The target is a DUF5615 family PIN-like protein from Bacteroidota. Its site combines helical faces, rich in charged side chains, with neighbouring, mostly polar loops.

Target sequence: MKILFDQNISFRLVNRVKDIFPLAHQVREVGIENFSDREIWLYAQKENYIIVTFDSDFYDFSVIWGQPPKIILIKSFNQTSDNIEGLLRKHLKTIHAFSEDEELACLEIIDRASKK

Starting antibody Fv: VH: DVQLQESGPSLVKPSQTLSLTCSVTGDSITSRDWSWIRKFPGNRLEYMGYVDKFGTAYYNPSLKSRISITRDTSKNQYYLDLNSVTTEDTATYYCANDPEDYWGQGTLVTVSA VL: DIVLTQSPATLSVTPGNSVSLSCRASQSVYYELHWYQQKSHESPRLLIKAASYRESGIPSRFSGSGSGTDFTLSINSVETEDFGMYFCQQSLDAISTFGGGTKLEIK

All structures and binding outcomes here are computed, not measured. Binder residues carry HC or LC for heavy or light chain, and unprefixed residues are the target's. Numbering runs sequentially along each chain. Each variant is compared with the template, the best design so far.

The first variant is HC D52N + LC E32D + LC L92N. HC Asp52 grazes Asn15, LC Glu32 rests on Ser10, and LC Leu92 packs on Asn8 while its backbone hydrogen-bonds to Ser10 and Phe11. It ranks far worse. No reliable pose emerges, so the cause is unclear.

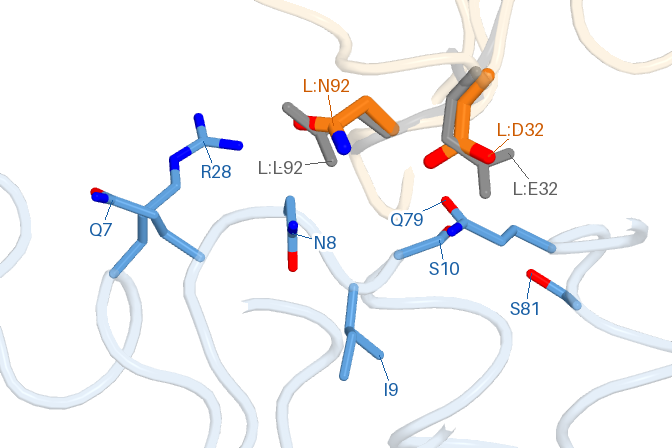
LC L92N and LC E32D overlaid on the template's pose near Asn8, Ser10 and Arg28, with old side chains gray, new ones orange and target residues blue. Only one of the repeated predictions is pictured each time, with dashes for its possible hydrogen bonds; the text counts only contacts that most of the models share.

In HC Y58R + LC E32D + LC A94Q, the outgoing HC Tyr58 lies against Asn15, LC Glu32 meets Ser10, and LC Ala94 makes a backbone hydrogen bond to Arg12. Predicted binding is weaker, and the pose is uncertain. An extra arginine may be unwelcome near Arg12 and Lys18.

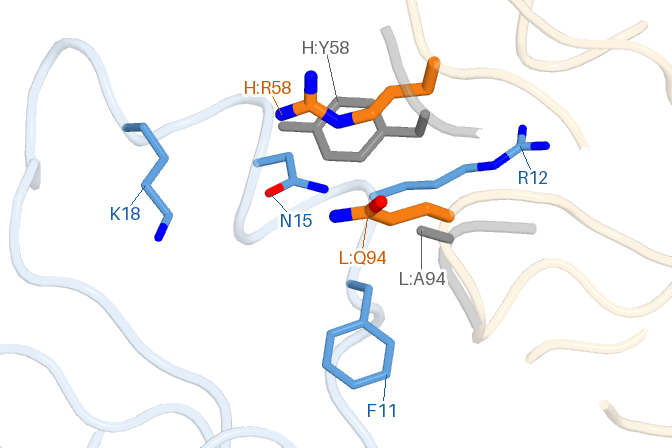
LC A94Q and HC Y58R with Phe11, Arg12, Asn15 and Lys18.

HC Y50F + HC D52F + LC E32D removes the hydroxyl from HC Tyr50, which hydrogen-bonds to Asn15, and changes the same light contacts with Asn15 and Ser10 at HC Asp52 and LC Glu32. This ranks worse, without a dependable pose. All the variants so far share LC E32D, but none isolates it.

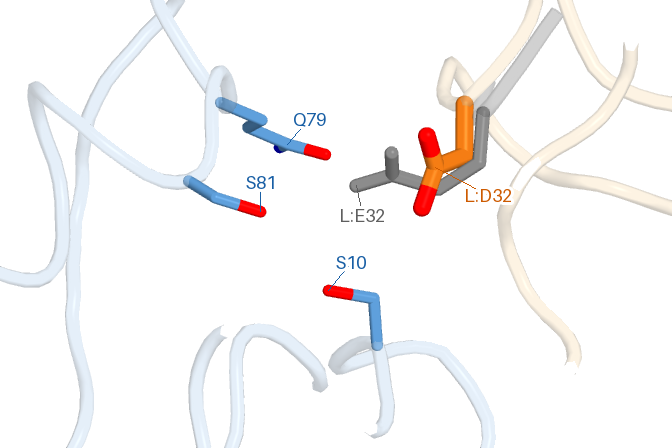
LC E32D with Ser10, Gln79 and Ser81.

HC F54W + LC Y31F alters two aromatics: HC Phe54 lies across Arg16, Lys18 and Asp19, and LC Tyr31 brushes Gln79. A large drop in affinity is expected. The placement is unreliable, so poor fit of the bulkier tryptophan is only a guess.

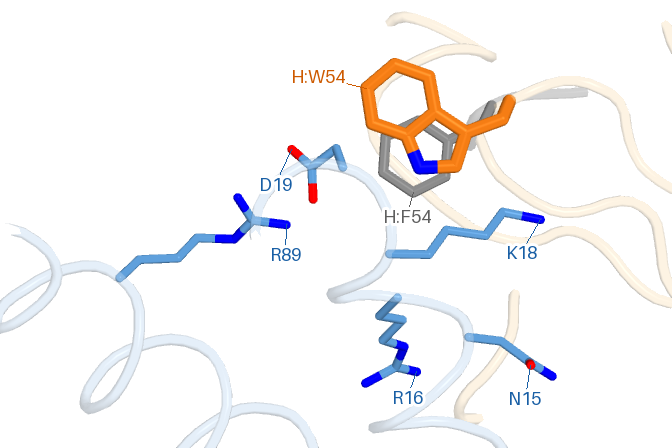
HC F54W overlaid on the template's pose beside Arg16, Lys18 and Asp19.

Next is LC Y30S + LC S91A. LC Tyr30 covers Gln7 and Asn8, while LC Ser91 packs on Arg12 and bonds to Ser10 through its backbone. The variant is predicted to bind more tightly and becomes the template. LC Ser30 hydrogen-bonds to Asn8, and LC Ala91 keeps the serine's contacts, although LC Leu92 leaves Asn8. A small polar group may suit Asn8 better than a ring.

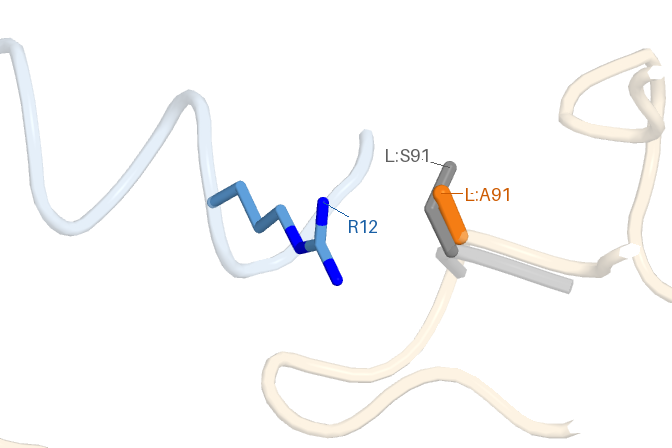
LC S91A beside Arg12.

LC Y31E + LC Y53N replaces tyrosines that now rest on Gln79 and Asn78, respectively. It ranks worse. Neither replacement holds a steady contact, and HC Asp33 stops packing on Arg16, so the variant seems to give up contact without compensation.

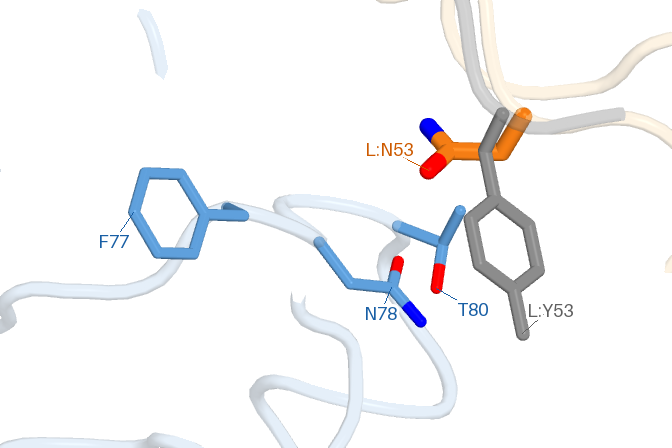
LC Y53N with Phe77, Asn78 and Thr80.

With HC F54Q + HC E100H + LC Y53P, the affected residues are HC Phe54 on Arg16 and Asp19, HC Glu100 near the like-charged Asp82, and LC Tyr53 on Asn78. Much weaker binding is predicted, with no trustworthy pose. Losing both rings could outweigh any relief of repulsion.

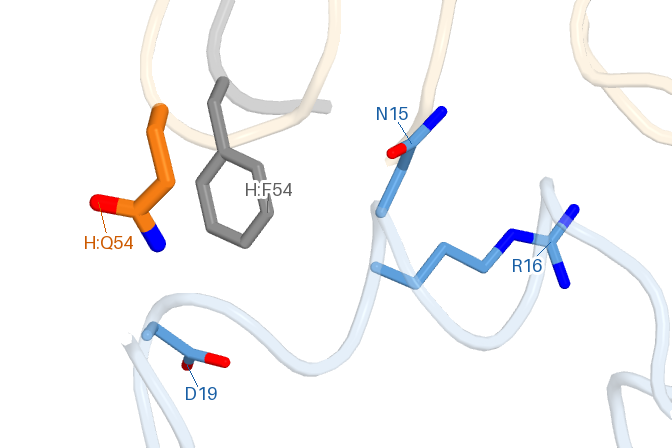
HC F54Q with Asn15, Arg16 and Asp19.

HC D33G + HC T56D + LC Y53N changes HC Asp33, which packs on Arg16, HC Thr56, which has no steady partner, and LC Tyr53 on Asn78. These swaps are expected to enhance affinity, and all are carried forward. HC Gly33 lacks a steady contact and LC Asn53 sits on Thr80. HC Asp56 and HC Asp52 both form salt bridges with Lys18, and HC Tyr58 hydrogen-bonds to it. Surrounding that lysine with acids is the likeliest gain, since LC Y53N also appeared in a lower-ranked variant.

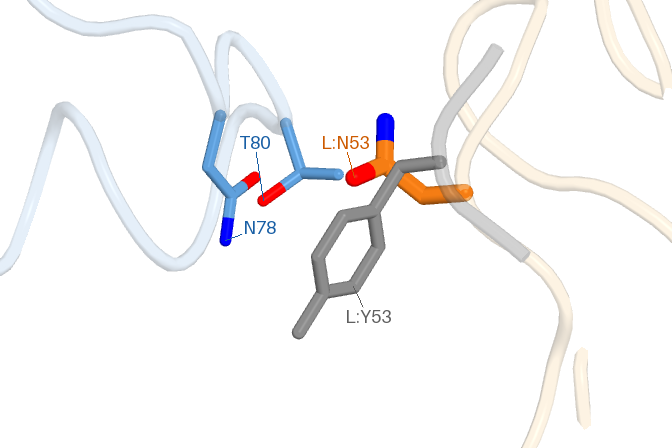
LC Y53N with Asn78 and Thr80.

HC P99L + LC A91L puts leucines in place of HC Pro99, barely reaching Arg16 and Asp82, and LC Ala91, which contacts Ser10 and Arg12. The result ranks worse. HC Leu99 reaches Ser81 and LC Leu91 retains the old contacts, but Arg12 loses its salt bridge to HC Asp98 and its packing with HC Tyr47. The added bulk probably disturbs the arginine's surroundings.

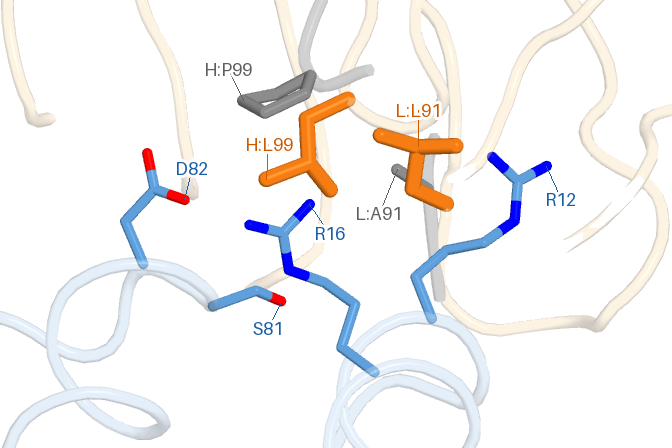
LC A91L and HC P99L with Arg12, Arg16, Ser81 and Asp82.

In LC Y31E + LC E32N + LC D93L, LC Tyr31 starts on Gln79, LC Glu32 touches Ser10 and hydrogen-bonds to Ser81, and LC Asp93 pairs with Arg28. Tighter binding is predicted, making this the new template. LC Glu31 only skims the target, LC Asn32 bonds to the Asn8 backbone, and LC Leu93 packs on Phe11. LC Gln27 picks up a hydrogen bond to Arg28. Hydrophobic contact plus these bonds may be worth more than the lost salt bridge.

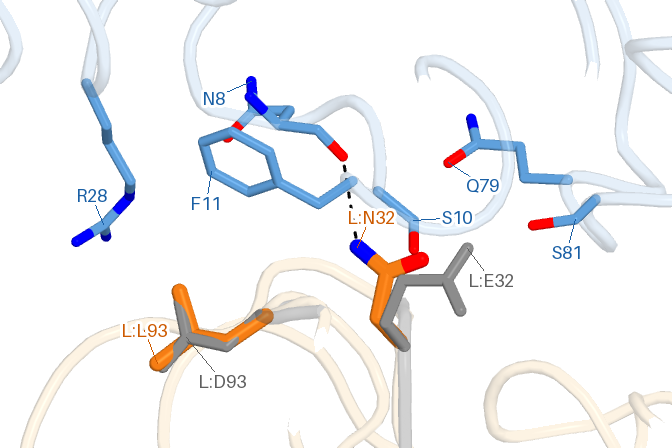
LC E32N and LC D93L with Asn8, Ser10, Phe11 and Arg28.

LC A50L + LC L92F + LC A94E enlarges LC Ala50, which sits on Thr80, and LC Leu92 and LC Ala94, whose backbones bond to Phe11 and Arg12. It ranks far worse. LC Leu50 adds Gln79, LC Phe92 spreads over Ser10, Phe11 and Arg28, and LC Glu94 bonds to Asn15. However, HC Tyr50 and HC Tyr58 both lose Asn15, suggesting that the new contacts displace better ones.

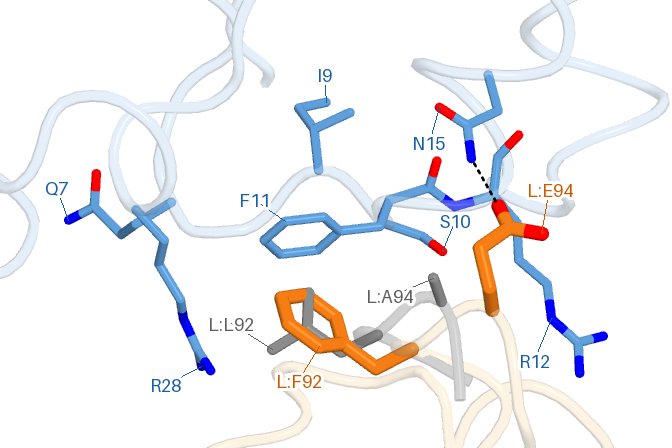
LC L92F and LC A94E with Ser10, Phe11, Arg12, Asn15 and Arg28.

HC F54R + HC E100D + LC A94W involves HC Phe54 across Arg16, Lys18 and Asp19, HC Glu100, now salt-bridged to Arg12, and LC Ala94, backbone-bonded to Arg12. Expected affinity falls sharply. LC Trp94 reaches Phe11, Asn15 and Glu29, but the shorter HC Asp100 hardly meets Arg12. HC Arg54 touches only Lys18, whose salt bridges vanish, perhaps because of the added positive charge.

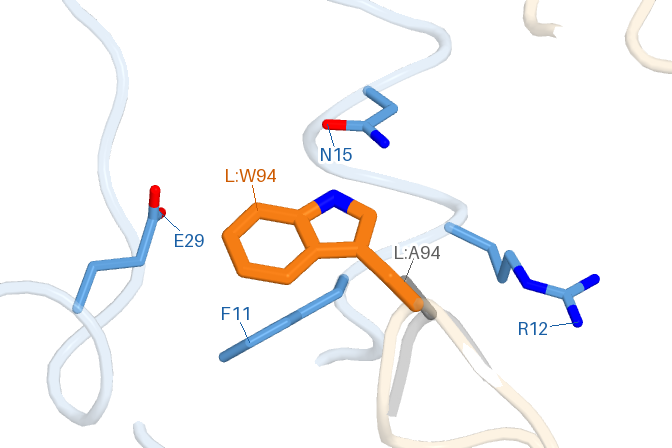
LC A94W with Phe11, Arg12, Asn15 and Glu29.

For LC S30Y + LC E31F + LC L93G, the old contacts are LC Ser30 on Asn8, LC Glu31 skimming Phe77 and Gln79, and LC Leu93 on Phe11. The variant is predicted to bind far more weakly. LC Tyr30 covers Gln7 and Asn8, and LC Phe31 meets Gln79, but LC Gly93 scarcely touches Phe11 and LC Gln27 releases Arg28. The rings apparently cannot make up for those losses.

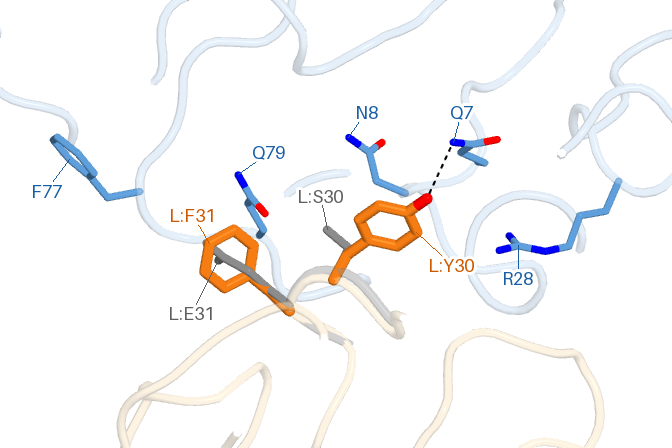
LC S30Y and LC E31F with Gln7, Asn8, Phe77 and Gln79.

HC D56N + LC L93H neutralizes HC Asp56, a partner of Lys18, and replaces LC Leu93 on Phe11. This ranks much worse. HC Asn56 has no steady contact, and HC Asp52 and HC Tyr58 let go of Lys18 too. LC His93 packs on Arg28 instead of Phe11. The acid seems to organize the whole Lys18 network, though either swap could drive the drop.

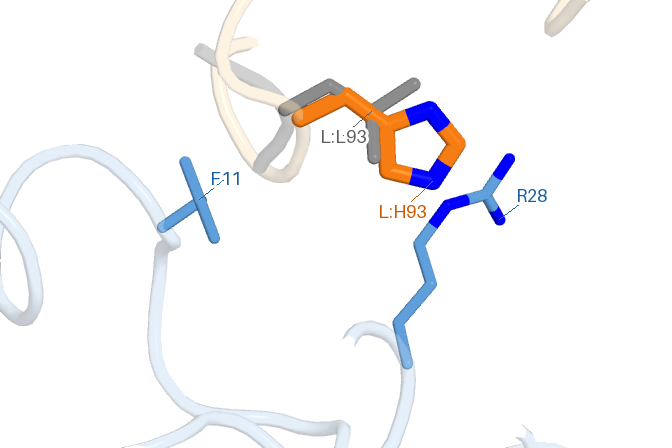
LC L93H with Phe11 and Arg28.

HC K53E + LC S28E + LC E31V reverses the charge of HC Lys53, which packs on Arg16 and pairs with Glu85 near Arg89. LC Ser28 just brushes Arg28, as LC Glu31 does Phe77 and Gln79. The swaps are expected to reduce affinity greatly. No credible pose results, but repulsion from Glu85 is plausible.

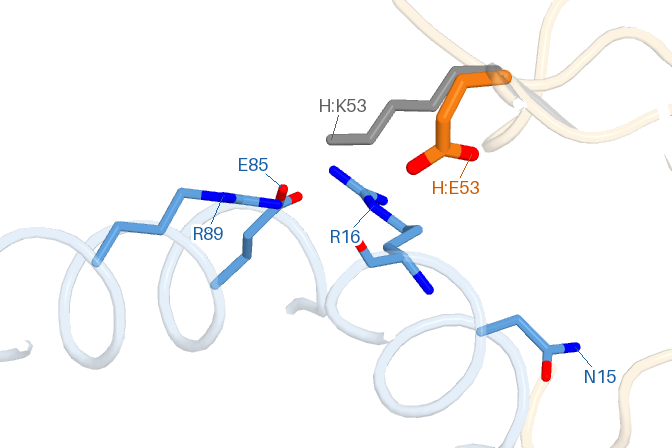
HC K53E overlaid on the template's pose near Arg16, Glu85 and Arg89.

HC Y58D + HC D98N + LC A94D changes HC Tyr58, which contacts Asn15 and Lys18, along with HC Asp98 and LC Ala94, which hold Arg12 by salt bridge and backbone bond. It ranks far worse, and its placement is uncertain. Acids added nearby may be no substitute for a well-positioned ring and salt bridge.

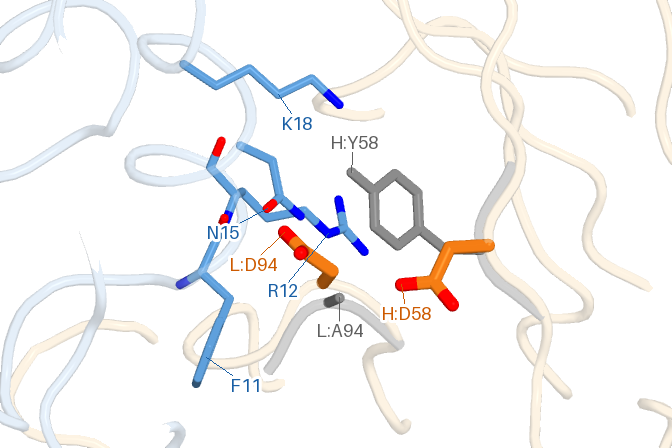
LC A94D and HC Y58D overlaid on the template's pose near Arg12, Asn15 and Lys18.

LC E31Y + LC A94V replaces LC Glu31, at the fringe of Phe77 and Gln79, and LC Ala94, bonded to Arg12. Weaker binding is predicted. LC Tyr31 packs on Gln79, and LC Val94 keeps the backbone bond while adding Phe11. These contacts do not explain the decline.

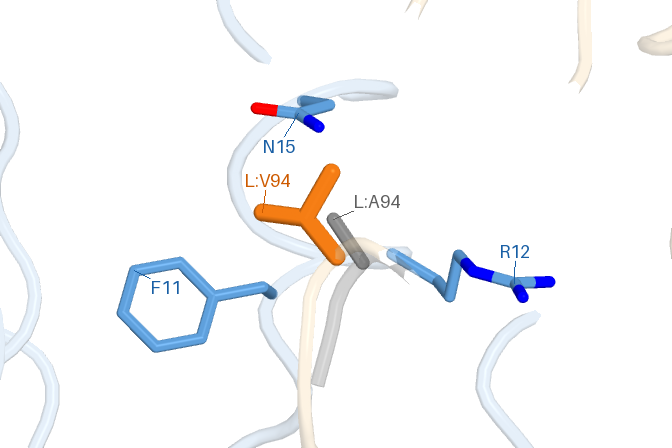
LC A94V with Phe11, Arg12 and Asn15.

The best design overall carries HC D33G + HC T56D + LC Y30S + LC Y31E + LC E32N + LC Y53N + LC S91A + LC D93L. It ranks far better than the start and has a confidently predicted interface.

Final sequence: VH: DVQLQESGPSLVKPSQTLSLTCSVTGDSITSRGWSWIRKFPGNRLEYMGYVDKFGDAYYNPSLKSRISITRDTSKNQYYLDLNSVTTEDTATYYCANDPEDYWGQGTLVTVSA VL: DIVLTQSPATLSVTPGNSVSLSCRASQSVSENLHWYQQKSHESPRLLIKAASNRESGIPSRFSGSGSGTDFTLSINSVETEDFGMYFCQQALLAISTFGGGTKLEIK

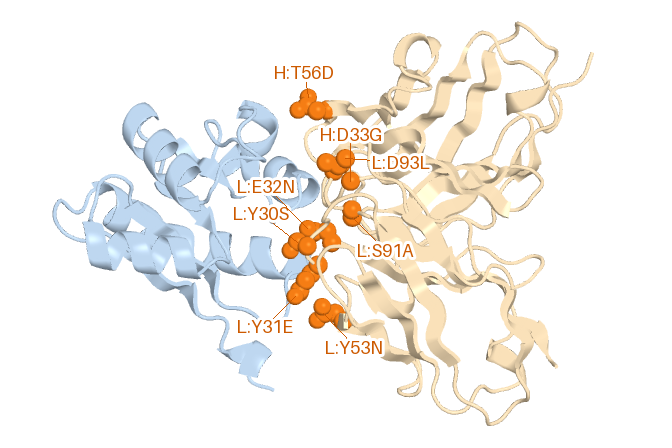
The final complex, with the target pale blue, the binder pale orange and side chains that differ from the start as orange spheres.

Since every variant combines swaps, single-position preferences remain inferences. The predictions favor acids aimed at the target's basic residues: HC Asp98 and HC Glu100 for Arg12, and HC Asp52 and HC Asp56 for Lys18. HC Tyr47, HC Tyr50 and HC Tyr58 add packing and hydrogen bonds around Arg12, Asn15 and Lys18, while HC Phe54 covers the helix and HC Lys53 answers Glu85.

On the light chain, they favor small polar residues at LC 30 and LC 32 for Asn8, leucine at LC 93 for Phe11, and alanines at LC 91 and LC 94, where the backbone bonds to Ser10 and Arg12. They argue against enlarging those alanines, replacing HC Phe54, adding positive charge near Lys18, or neutralizing or shortening the acids that hold Arg12 and Lys18.